Reading a Nanobody Interface, One Replacement at a Time

A single tryptophan stands out on this target's binding site, a broad aromatic side chain on a helical surface crowded with glutamates. What should a binder set against it, and against the charges around it? The target is an ABC transporter C-terminal domain-containing protein from Akkermansia, and the chain shown may be one domain of it. The binder is a nanobody. Residues are numbered sequentially along each chain shown.

Target: MERDQALASSAASAVSGAADPGAGADRKARRRMEAEIRQKKARLLRPLQEKLEQLEAEIARLETEKTEIASQLERPEVAADTEAVMELTTRFQQADRQLETCFTQWADLSEKIEETEARIEEEAERNVSGN

Starting nanobody: QVQLQESGGGLVQSGGSLRLSCAASRNIPALHAMGWYRQAPGNQRELVASILIGGATYYVDSVKGRFTISRDIAENTVYLQMNSLNPEDTAVYYCKGTRRVDGPYQFYWGKGTQVTVSS

Backbone model:
Amino acid sequence: MERDQALASSAASAVSGAADPGAGADRKARRRMEAEIRQKKARLLRPLQEKLEQLEAEIARLETEKTEIASQLERPEVAADTEAVMELTTRFQQADRQLETCFTQWADLSEKIEETEARIEEEAERNVSGN
Amino acid sequence: QVQLQESGGGLVQSGGSLRLSCAASRNIPALHAMGWYRQAPGNQRELVASILIGGATYYVDSVKGRFTISRDIAENTVYLQMNSLNPEDTAVYYCKGTRRVDGPYQFYWGKGTQVTVSS
């Protein structure tokens, strides 16, 4: 079934004067269902998208931390200090492990968002056909 | 309309190299993240590599050291350099783009390009 407008404006679809009263009722029912789908998507997807944003922010923070540590390790006075090198290397490895975990969670959550949206769309298409 | 287009797939001998490219159309704004997925027959699609807009990259363990993801932000294009290929790398490779527009994420998929690694 063709998706309605590229712009999701249900109010613009009210057209009077049709000789077919059933066409008007069909358009009204379609607009109502499209609004329900939008509301369901917002309710179910928003929390997942917010978690994805948090993961992306943490990835950015960890990448910045790794870059700063690498820059410090390039300094001769730091490279000559055995204790500083050991501490910085430990922090780098910790950030690297955390970064791998964040990316795995990011990929899993991205897939969950896509699957959830597809499920909502599939259910909506069945309801249009079944009514 | 989603317009990601992959190229660079093909048949290659074990140990060989391929470079995949994926260009986003000009009517898609700069993508927040781009990546490559692959699916072998009978298997689920799996993430291979990702690159975020800030440059952070990720690789699945099985391709680390052999594959390199990169992007050209100005051309809205992502690349996957695949070296030391082996038959287990045989799959359809899909490009994925992620865009964030004032709240909701939008996801774009290419149609896929076949990579076949012989013996």

The tryptophan is W106 of the target. In the starting model, the binder's A33 (CDR1) and L52 (CDR2) pack against it. Around it, the binder's K64 pairs with target E100, K96 with E114 and R100 with E53, each a salt bridge. Further along CDR3, binder Y105 covers target Q49, L52, E53 and E56, while F107 rests on S110, I113 and E114. Every structure and every outcome below is a model's prediction, not a measurement, so experiments could disagree. Each variant is compared with the parent sequence, meaning the best design so far.

1. Problem: Binder F107, in CDR3, packs on target S110, I113 and E114. Real talk, is F to E at position 107 bad news for binding?

Solution: Yes, predicted binding suffers, and by a large margin. The parent sequence stays as it is. The model finds no dependable placement for the variant, so its new contacts can't be read. A likely reason is charge: the replacement brings a negative side chain to a spot beside the target's own E114.

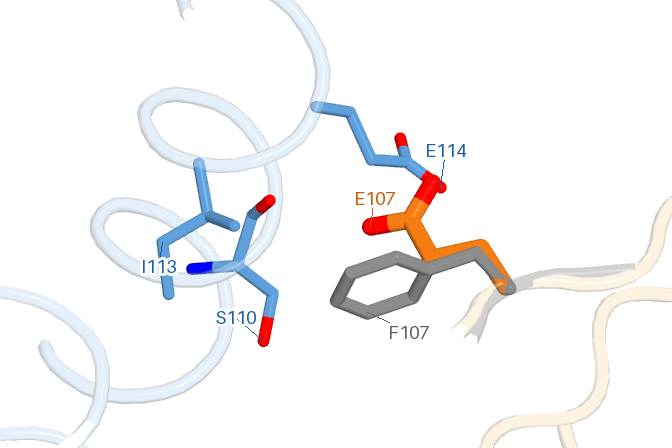
Close-up of F107E, laid onto the earlier design's pose, with the old side chain in gray, the new one in orange and target residues S110, I113 and E114 in blue. Each close-up shows one of several predicted models, with close polar atoms joined by dashes; the text counts only contacts that most of the models share.

2. Problem: Three replacements arrive together: H to I at position 32 (CDR1), Y to H at 58 (CDR2) and Y to I at 105 (CDR3). The old H32 hydrogen-bonds to target E56 and packs on it. Y58 packs on target F103. Y105 packs on Q49, L52, E53 and E56, with a hydrogen bond to E56. Does this trio make the binder stickier to the target?

Solution: No, it is predicted to be less sticky, and the parent sequence is kept. Again the model gives no trustworthy pose. Isoleucine can't make the side-chain hydrogen bonds that H32 and Y105 offered E56, which may contribute, but the variant can't say which replacement does the harm.

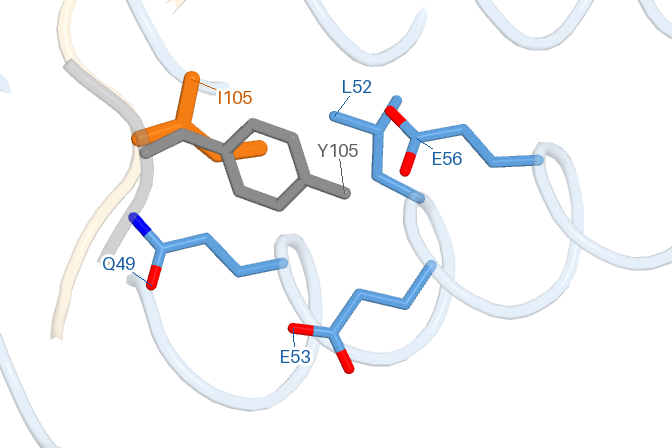
Close-up of Y105I, with target residues Q49, L52, E53 and E56.

3. Problem: Binder T57, in CDR2, sits at the edge of the interface, only just reaching target E63 and F103. True or false: the T to I variant at position 57 binds the target less tightly than the running best does.

Solution: False; it is predicted to bind more tightly, and I57 joins the parent sequence. Yet the new side chain makes only slight contact with F103, and framework W109 loses its packing on target E114. Isoleucine is more hydrophobic than threonine, which may suit a place near a phenylalanine, but the contacts don't really explain the gain.

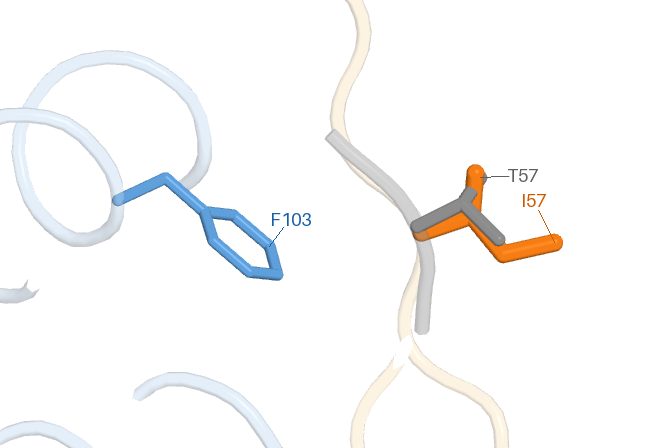
Close-up of T57I, with target residue F103.

4. Problem: Two CDR3 replacements come as a pair: T to M at position 98 and P to F at 104. The old T98 lies near target W106 without packing firmly, and P104 just grazes target Q49. Does the pair favour binding or disfavour it?

Solution: It favours binding, by the model's reckoning, and both replacements are carried forward. M98 now packs on W106, and F104 covers target K41, A42 and L45. The backbones of binder G103 and Y105 each gain a hydrogen bond to Q49. Some contacts go: binder L52 leaves I59, R100 no longer packs on E53, and Y105 loses its hydrogen bond to E56. Larger hydrophobic side chains probably bury more surface here, though the two can't be credited separately.

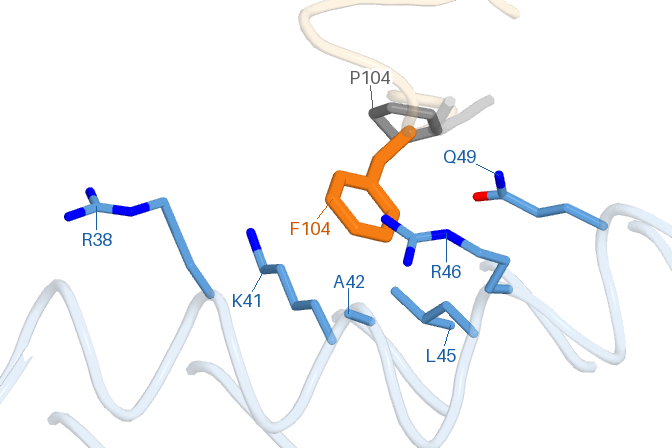
Close-up of P104F, with target residues R38, K41, A42, L45, R46 and Q49.

5. Problem: G to T at position 103 is paired with F to N at 107, both in CDR3. The old G103 gives a backbone hydrogen bond to target Q49, and F107 packs on I113 and E114. How does this pair change affinity for the target?

Solution: It probably lowers it, with a large predicted drop, so the parent sequence stands. T103 merely approaches Q49, and N107 has only light contact with S110 and E114. Binder K96 gains a hydrogen bond to S110, but that doesn't rescue the variant. Asparagine is smaller and more polar than phenylalanine, a plausible part of the loss, though G103T may share the blame.

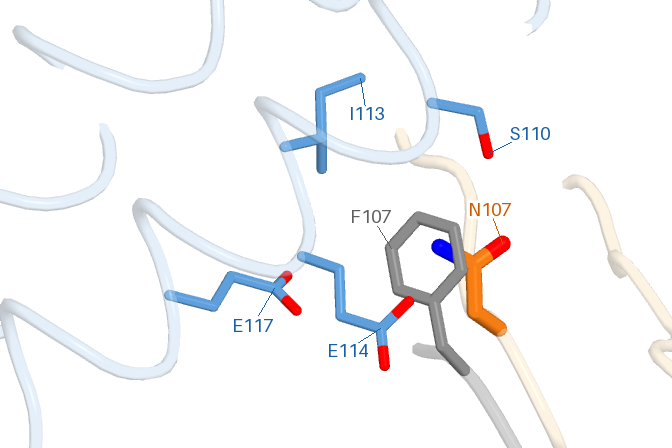
Close-up of F107N, with target residues S110, I113, E114 and E117.

6. Problem: Binder Y58, in CDR2, packs on target E100 and F103. Describe the binding consequence of the Y to H variant at position 58.

Solution: None, or close to it, in the prediction. The parent sequence keeps its tyrosine. H58 still packs on F103 but gives up E100. Both side chains are aromatic, which may be why the exchange costs so little.

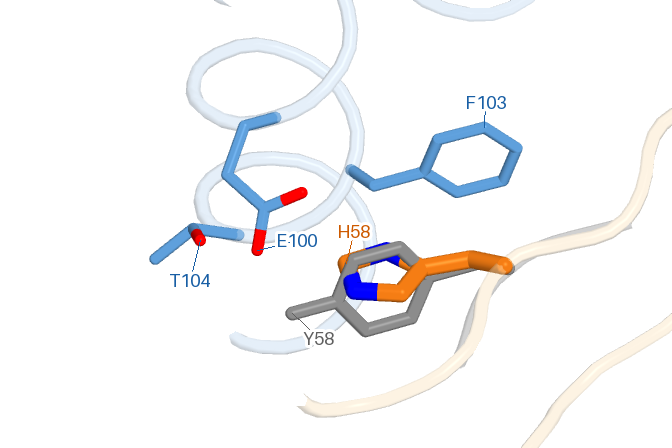
Close-up of Y58H on its own, with target residues E100, F103 and T104.

7. Problem: Y to H at position 58 returns, now with P to G at 29 (CDR1) and Q to K at 106 (CDR3). P29 has no steady contact with the target, Y58 packs on E100 and F103, and Q106 lies near E117. Real talk, is this set bad news for binding?

Solution: No, good news: predicted binding rises, and all three replacements enter the parent sequence. K106 forms salt bridges with target E117 and E121. H58 packs on E100 and F103 and adds a hydrogen bond to E100, while G29 still touches nothing steadily. Y58H alone made little difference, so the positive lysine facing two glutamates is the likelier source, but no variant tests K106 by itself.

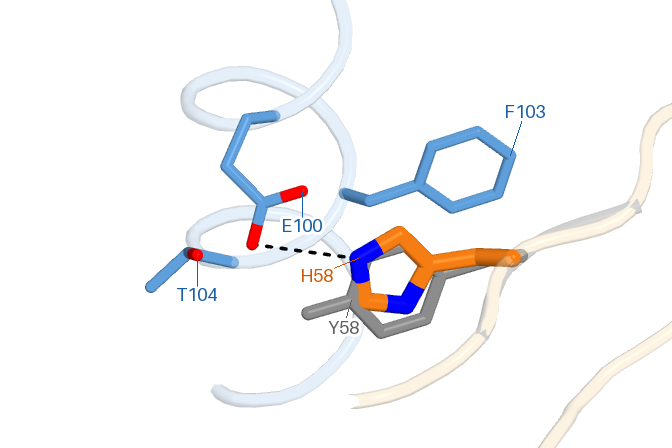
Close-up of Y58H as part of the three-replacement variant, with target residues E100, F103 and T104.

8. Problem: F to N at position 104 comes with Y to K at 105, side by side in CDR3. F104 packs on target K41, A42 and L45. Y105 packs on Q49 and L52, hydrogen-bonds to E53, and gives a backbone hydrogen bond to Q49. Does this pair make the binder stickier to the target?

Solution: No, much less sticky, the model expects, and neither replacement is kept. N104 only skims Q49. K105 does gain a salt bridge with E53 and still packs on target L52, but the backbone bond to Q49 is gone, as is the one from D102 to R38. A new charge pair apparently doesn't make up for two lost aromatic side chains.

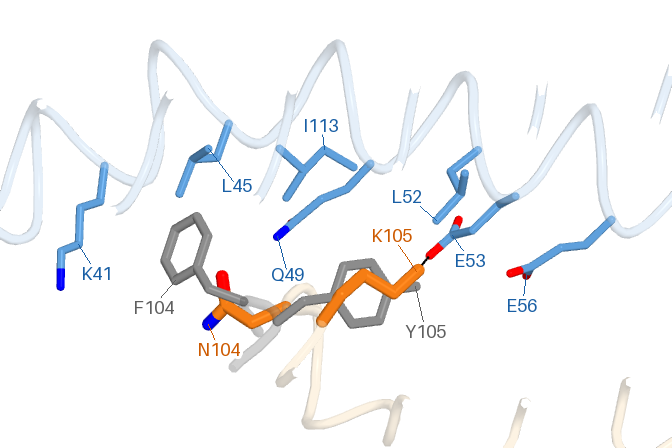
Close-up of Y105K and F104N, with target residues K41, L45, Q49, L52, E53, E56 and I113.

9. Problem: The next variant combines H to R at position 32, R to T at 100 and F to G at 104. H32 hydrogen-bonds to target E56 and packs on it, R100 has a salt bridge with E53, and F104 packs on K41, A42 and L45. True or false: this variant binds the target less tightly than the running best does.

Solution: True, it is predicted to bind less tightly, and the parent sequence is unchanged. R32 forms a salt bridge with E56, but T100 has no steady contact and G104 only nears Q49 and E117. Glycine has no side chain to cover the patch F104 held, and threonine can't replace arginine's charge. Either could matter.

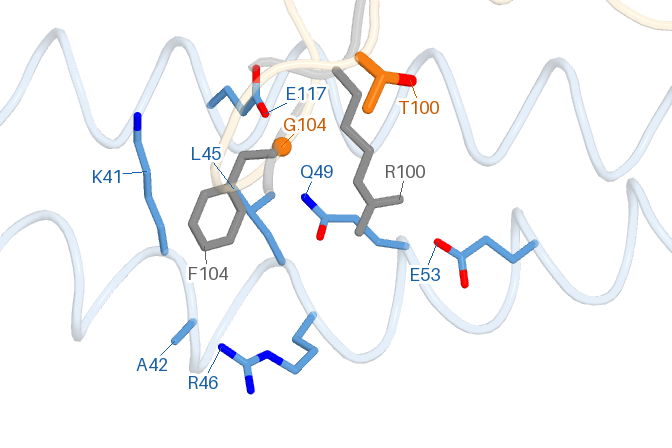
Close-up of F104G and R100T, with target residues K41, A42, L45, R46, Q49, E53 and E117.

10. Problem: H to R at position 32 appears again, this time with A to E at 30, also in CDR1. A30 has no steady target contact; H32 hydrogen-bonds to E56 and packs on it. Does the pair favour binding or disfavour it?

Solution: Neither, it seems, in the prediction, and the parent sequence is retained. R32 again forms a salt bridge with E56, while E30 touches nothing steadily. Binder M98 shifts its packing from W106 to target L52. One polar link to E56 probably stands in for another.

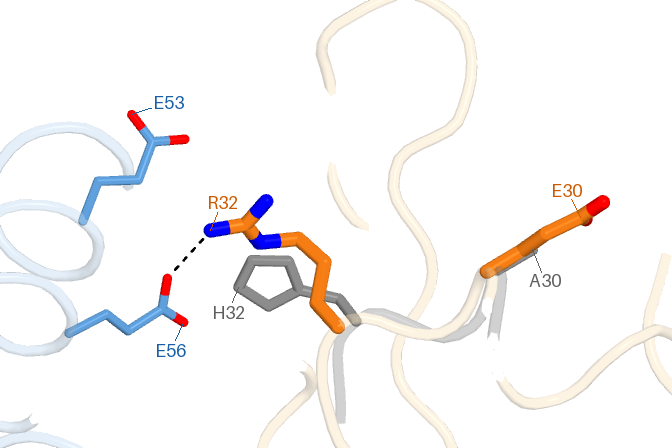
Close-up of H32R and A30E, with target residues E53 and E56.

11. Problem: Three CDR3 replacements come at once: G to A at position 103, F to V at 104 and F to L at 107. G103's backbone hydrogen-bonds to target Q49, F104 packs on K41, A42 and L45, and F107 packs on I113 and E114. How does the set change affinity for the target?

Solution: It probably lowers it, and the modelled loss is large. The parent sequence holds. No reliable pose emerges, so the new contacts are unknown. Valine and leucine are hydrophobic but smaller than phenylalanine and not aromatic, so greasiness alone may not be enough, though the three effects can't be separated.

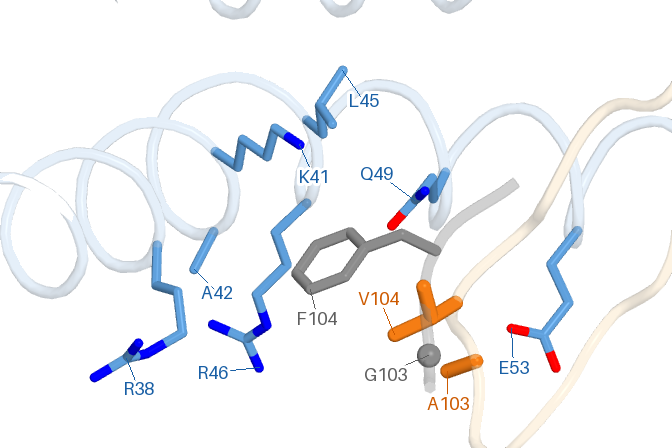
Close-up of F104V and G103A, with target residues R38, K41, A42, L45, R46, Q49 and E53.

12. Problem: Now position 104 changes alone, F to S. The old side chain packs on target K41, A42 and L45. Describe the binding consequence of this variant.

Solution: Decline, according to the model, so F104 stays. S104 finds a hydrogen bond to E117, but the packing disappears, along with Y105's hydrogen bond to E53 and the backbone bonds from D102 to R38 and from Y105 to Q49. A small polar side chain likely can't replace the phenylalanine's hydrophobic cover.

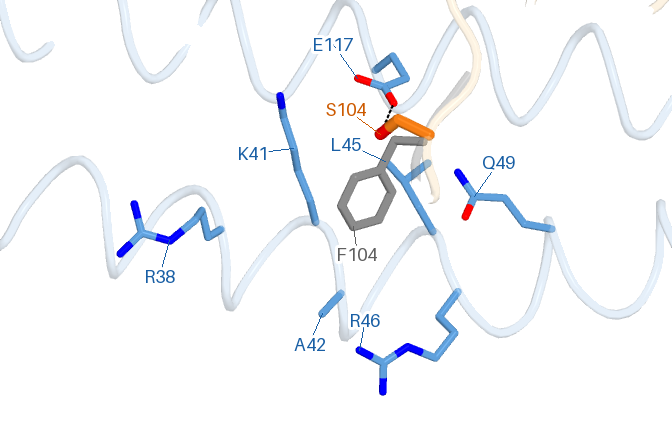
Close-up of F104S, with target residues R38, K41, A42, L45, R46, Q49 and E117.

13. Problem: Position 105 also gets a test of its own, Y to I. Y105 packs on target Q49 and L52, hydrogen-bonds to E53, and bonds to Q49 through its backbone. Real talk, is this replacement bad news for binding?

Solution: Yes, predicted binding suffers, and the tyrosine stays. I105 packs only on Q49. Binder R100 gains a salt bridge with E56, but K106 loses the one with E117. Isoleucine lacks both the aromatic ring and the hydroxyl, so it probably can't serve the greasy and polar neighbours together.

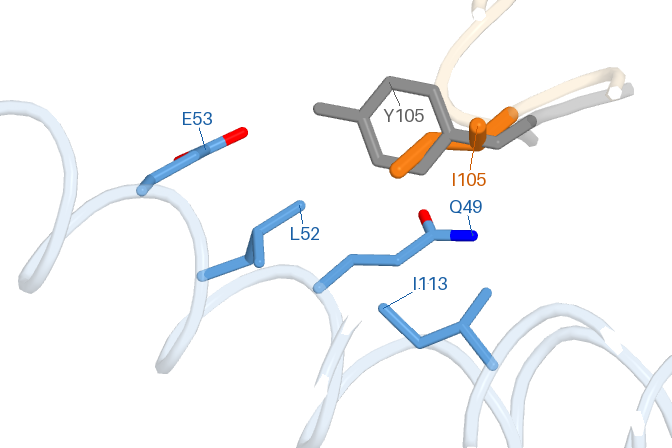
Close-up of the single replacement Y105I, with target residues Q49, L52, E53 and I113.

14. Problem: F to Q at position 104 trades the ring on K41, A42 and L45 for a longer polar side chain. Does it make this binder stickier to the target?

Solution: No, less sticky in the prediction, and the parent sequence remains. Q104 has only faint contact with K41 and Q49. R100 packs on E53 again, but Y105 loses its hydrogen bond to E53. Glutamine is bigger than serine yet still polar, which suggests that size without hydrophobic character isn't enough here.

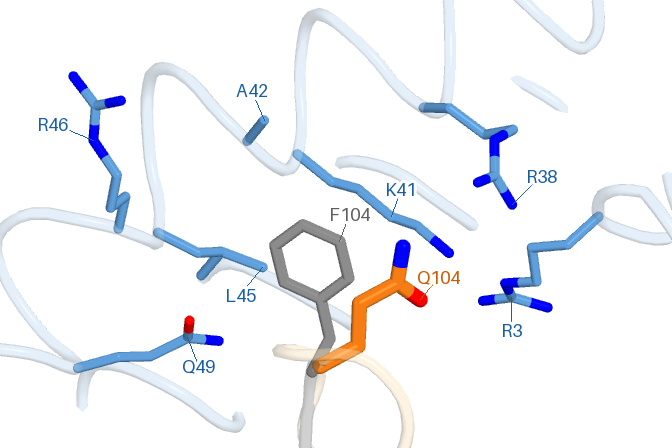
Close-up of F104Q, with target residues R3, R38, K41, A42, L45, R46 and Q49.

15. Problem: G to S at position 54 (CDR2) joins M to R at 98 and Y to V at 105 (both CDR3). G54 has no steady contact, M98 packs on target W106, and Y105 packs on Q49 and L52 and hydrogen-bonds to E53. True or false: this variant binds the target less tightly than the running best does.

Solution: True, it is expected to bind less tightly, and nothing is carried forward. R98 gains a salt bridge with E56 and packs on target L52, but leaves W106, and A33 lets go of W106 too. H32 loses its contacts with E56. V105 packs on Q49 and I113, without the bond to E53. Valine's missing ring and hydroxyl may count against it, but the cause remains shared.

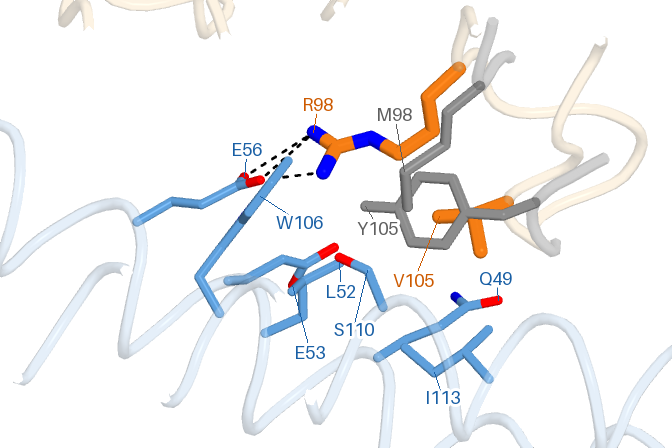
Close-up of Y105V and M98R, with target residues Q49, L52, E53, E56, W106, S110 and I113.

16. Problem: A to V at position 56 (CDR2) comes with F to N at 104 and F to L at 107. A56 lies close to target I59, E63 and F103 with little packing, F104 covers K41, A42 and L45, and F107 packs on I113 and E114. Does this set favour binding or disfavour it?

Solution: It disfavours binding, strongly, in the model's view, and the parent sequence stands. No firm pose appears, so nothing can be said of the new contacts. Losing two aromatic side chains at once is a likely reason, while the part played by A56V stays unknown.

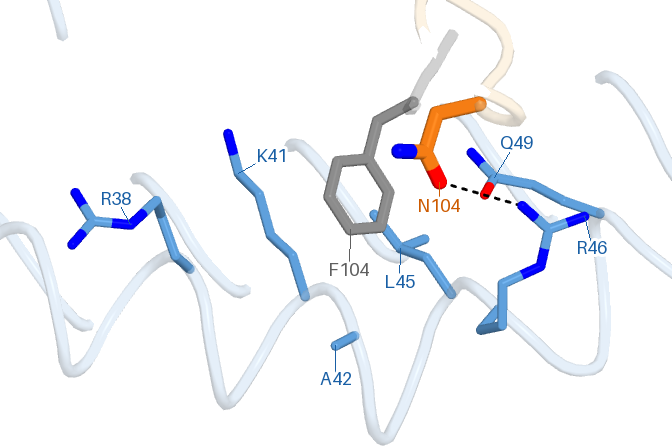
Close-up of F104N, with target residues R38, K41, A42, L45, R46 and Q49.

The best design overall is therefore the parent sequence carrying P29G, T57I, Y58H, T98M, P104F and Q106K. It is predicted to bind far better than the starting nanobody.

Final nanobody: QVQLQESGGGLVQSGGSLRLSCAASRNIGALHAMGWYRQAPGNQRELVASILIGGAIHYVDSVKGRFTISRDIAENTVYLQMNSLNPEDTAVYYCKGMRRVDGFYKFYWGKGTQVTVSS

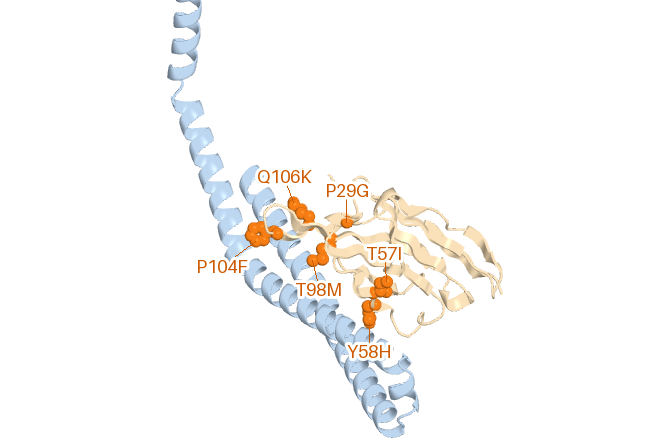
The whole final complex, target in pale blue and binder in pale orange, with side chains that differ from the start shown as orange spheres.

What does this target want from a binder? The predictions favor a CDR3 that meets its greasy patches with aromatic side chains and its glutamates with positive ones. Position 104 wants phenylalanine over target K41, A42 and L45: serine and glutamine each lose ground alone, and asparagine, glycine and valine appear only in weaker combinations. Position 105 wants tyrosine, which serves Q49, L52 and E53 together; isoleucine alone does worse. Position 107 also favors phenylalanine near I113 and E114. Glutamate there is strongly disfavoured, while asparagine and leucine were tried only in company.

Lysine at 106, facing E117 and E121, and methionine at 98, on W106, look promising, but each arrived with other replacements. Position 58 accepts tyrosine or histidine, and position 32 seems to tolerate histidine or arginine beside E56. Isoleucine at 57 is favored for reasons the contacts leave open. Above all, the predictions advise against adding negative charge beside the target's glutamates, or giving up an aromatic anchor in CDR3 for one new polar contact.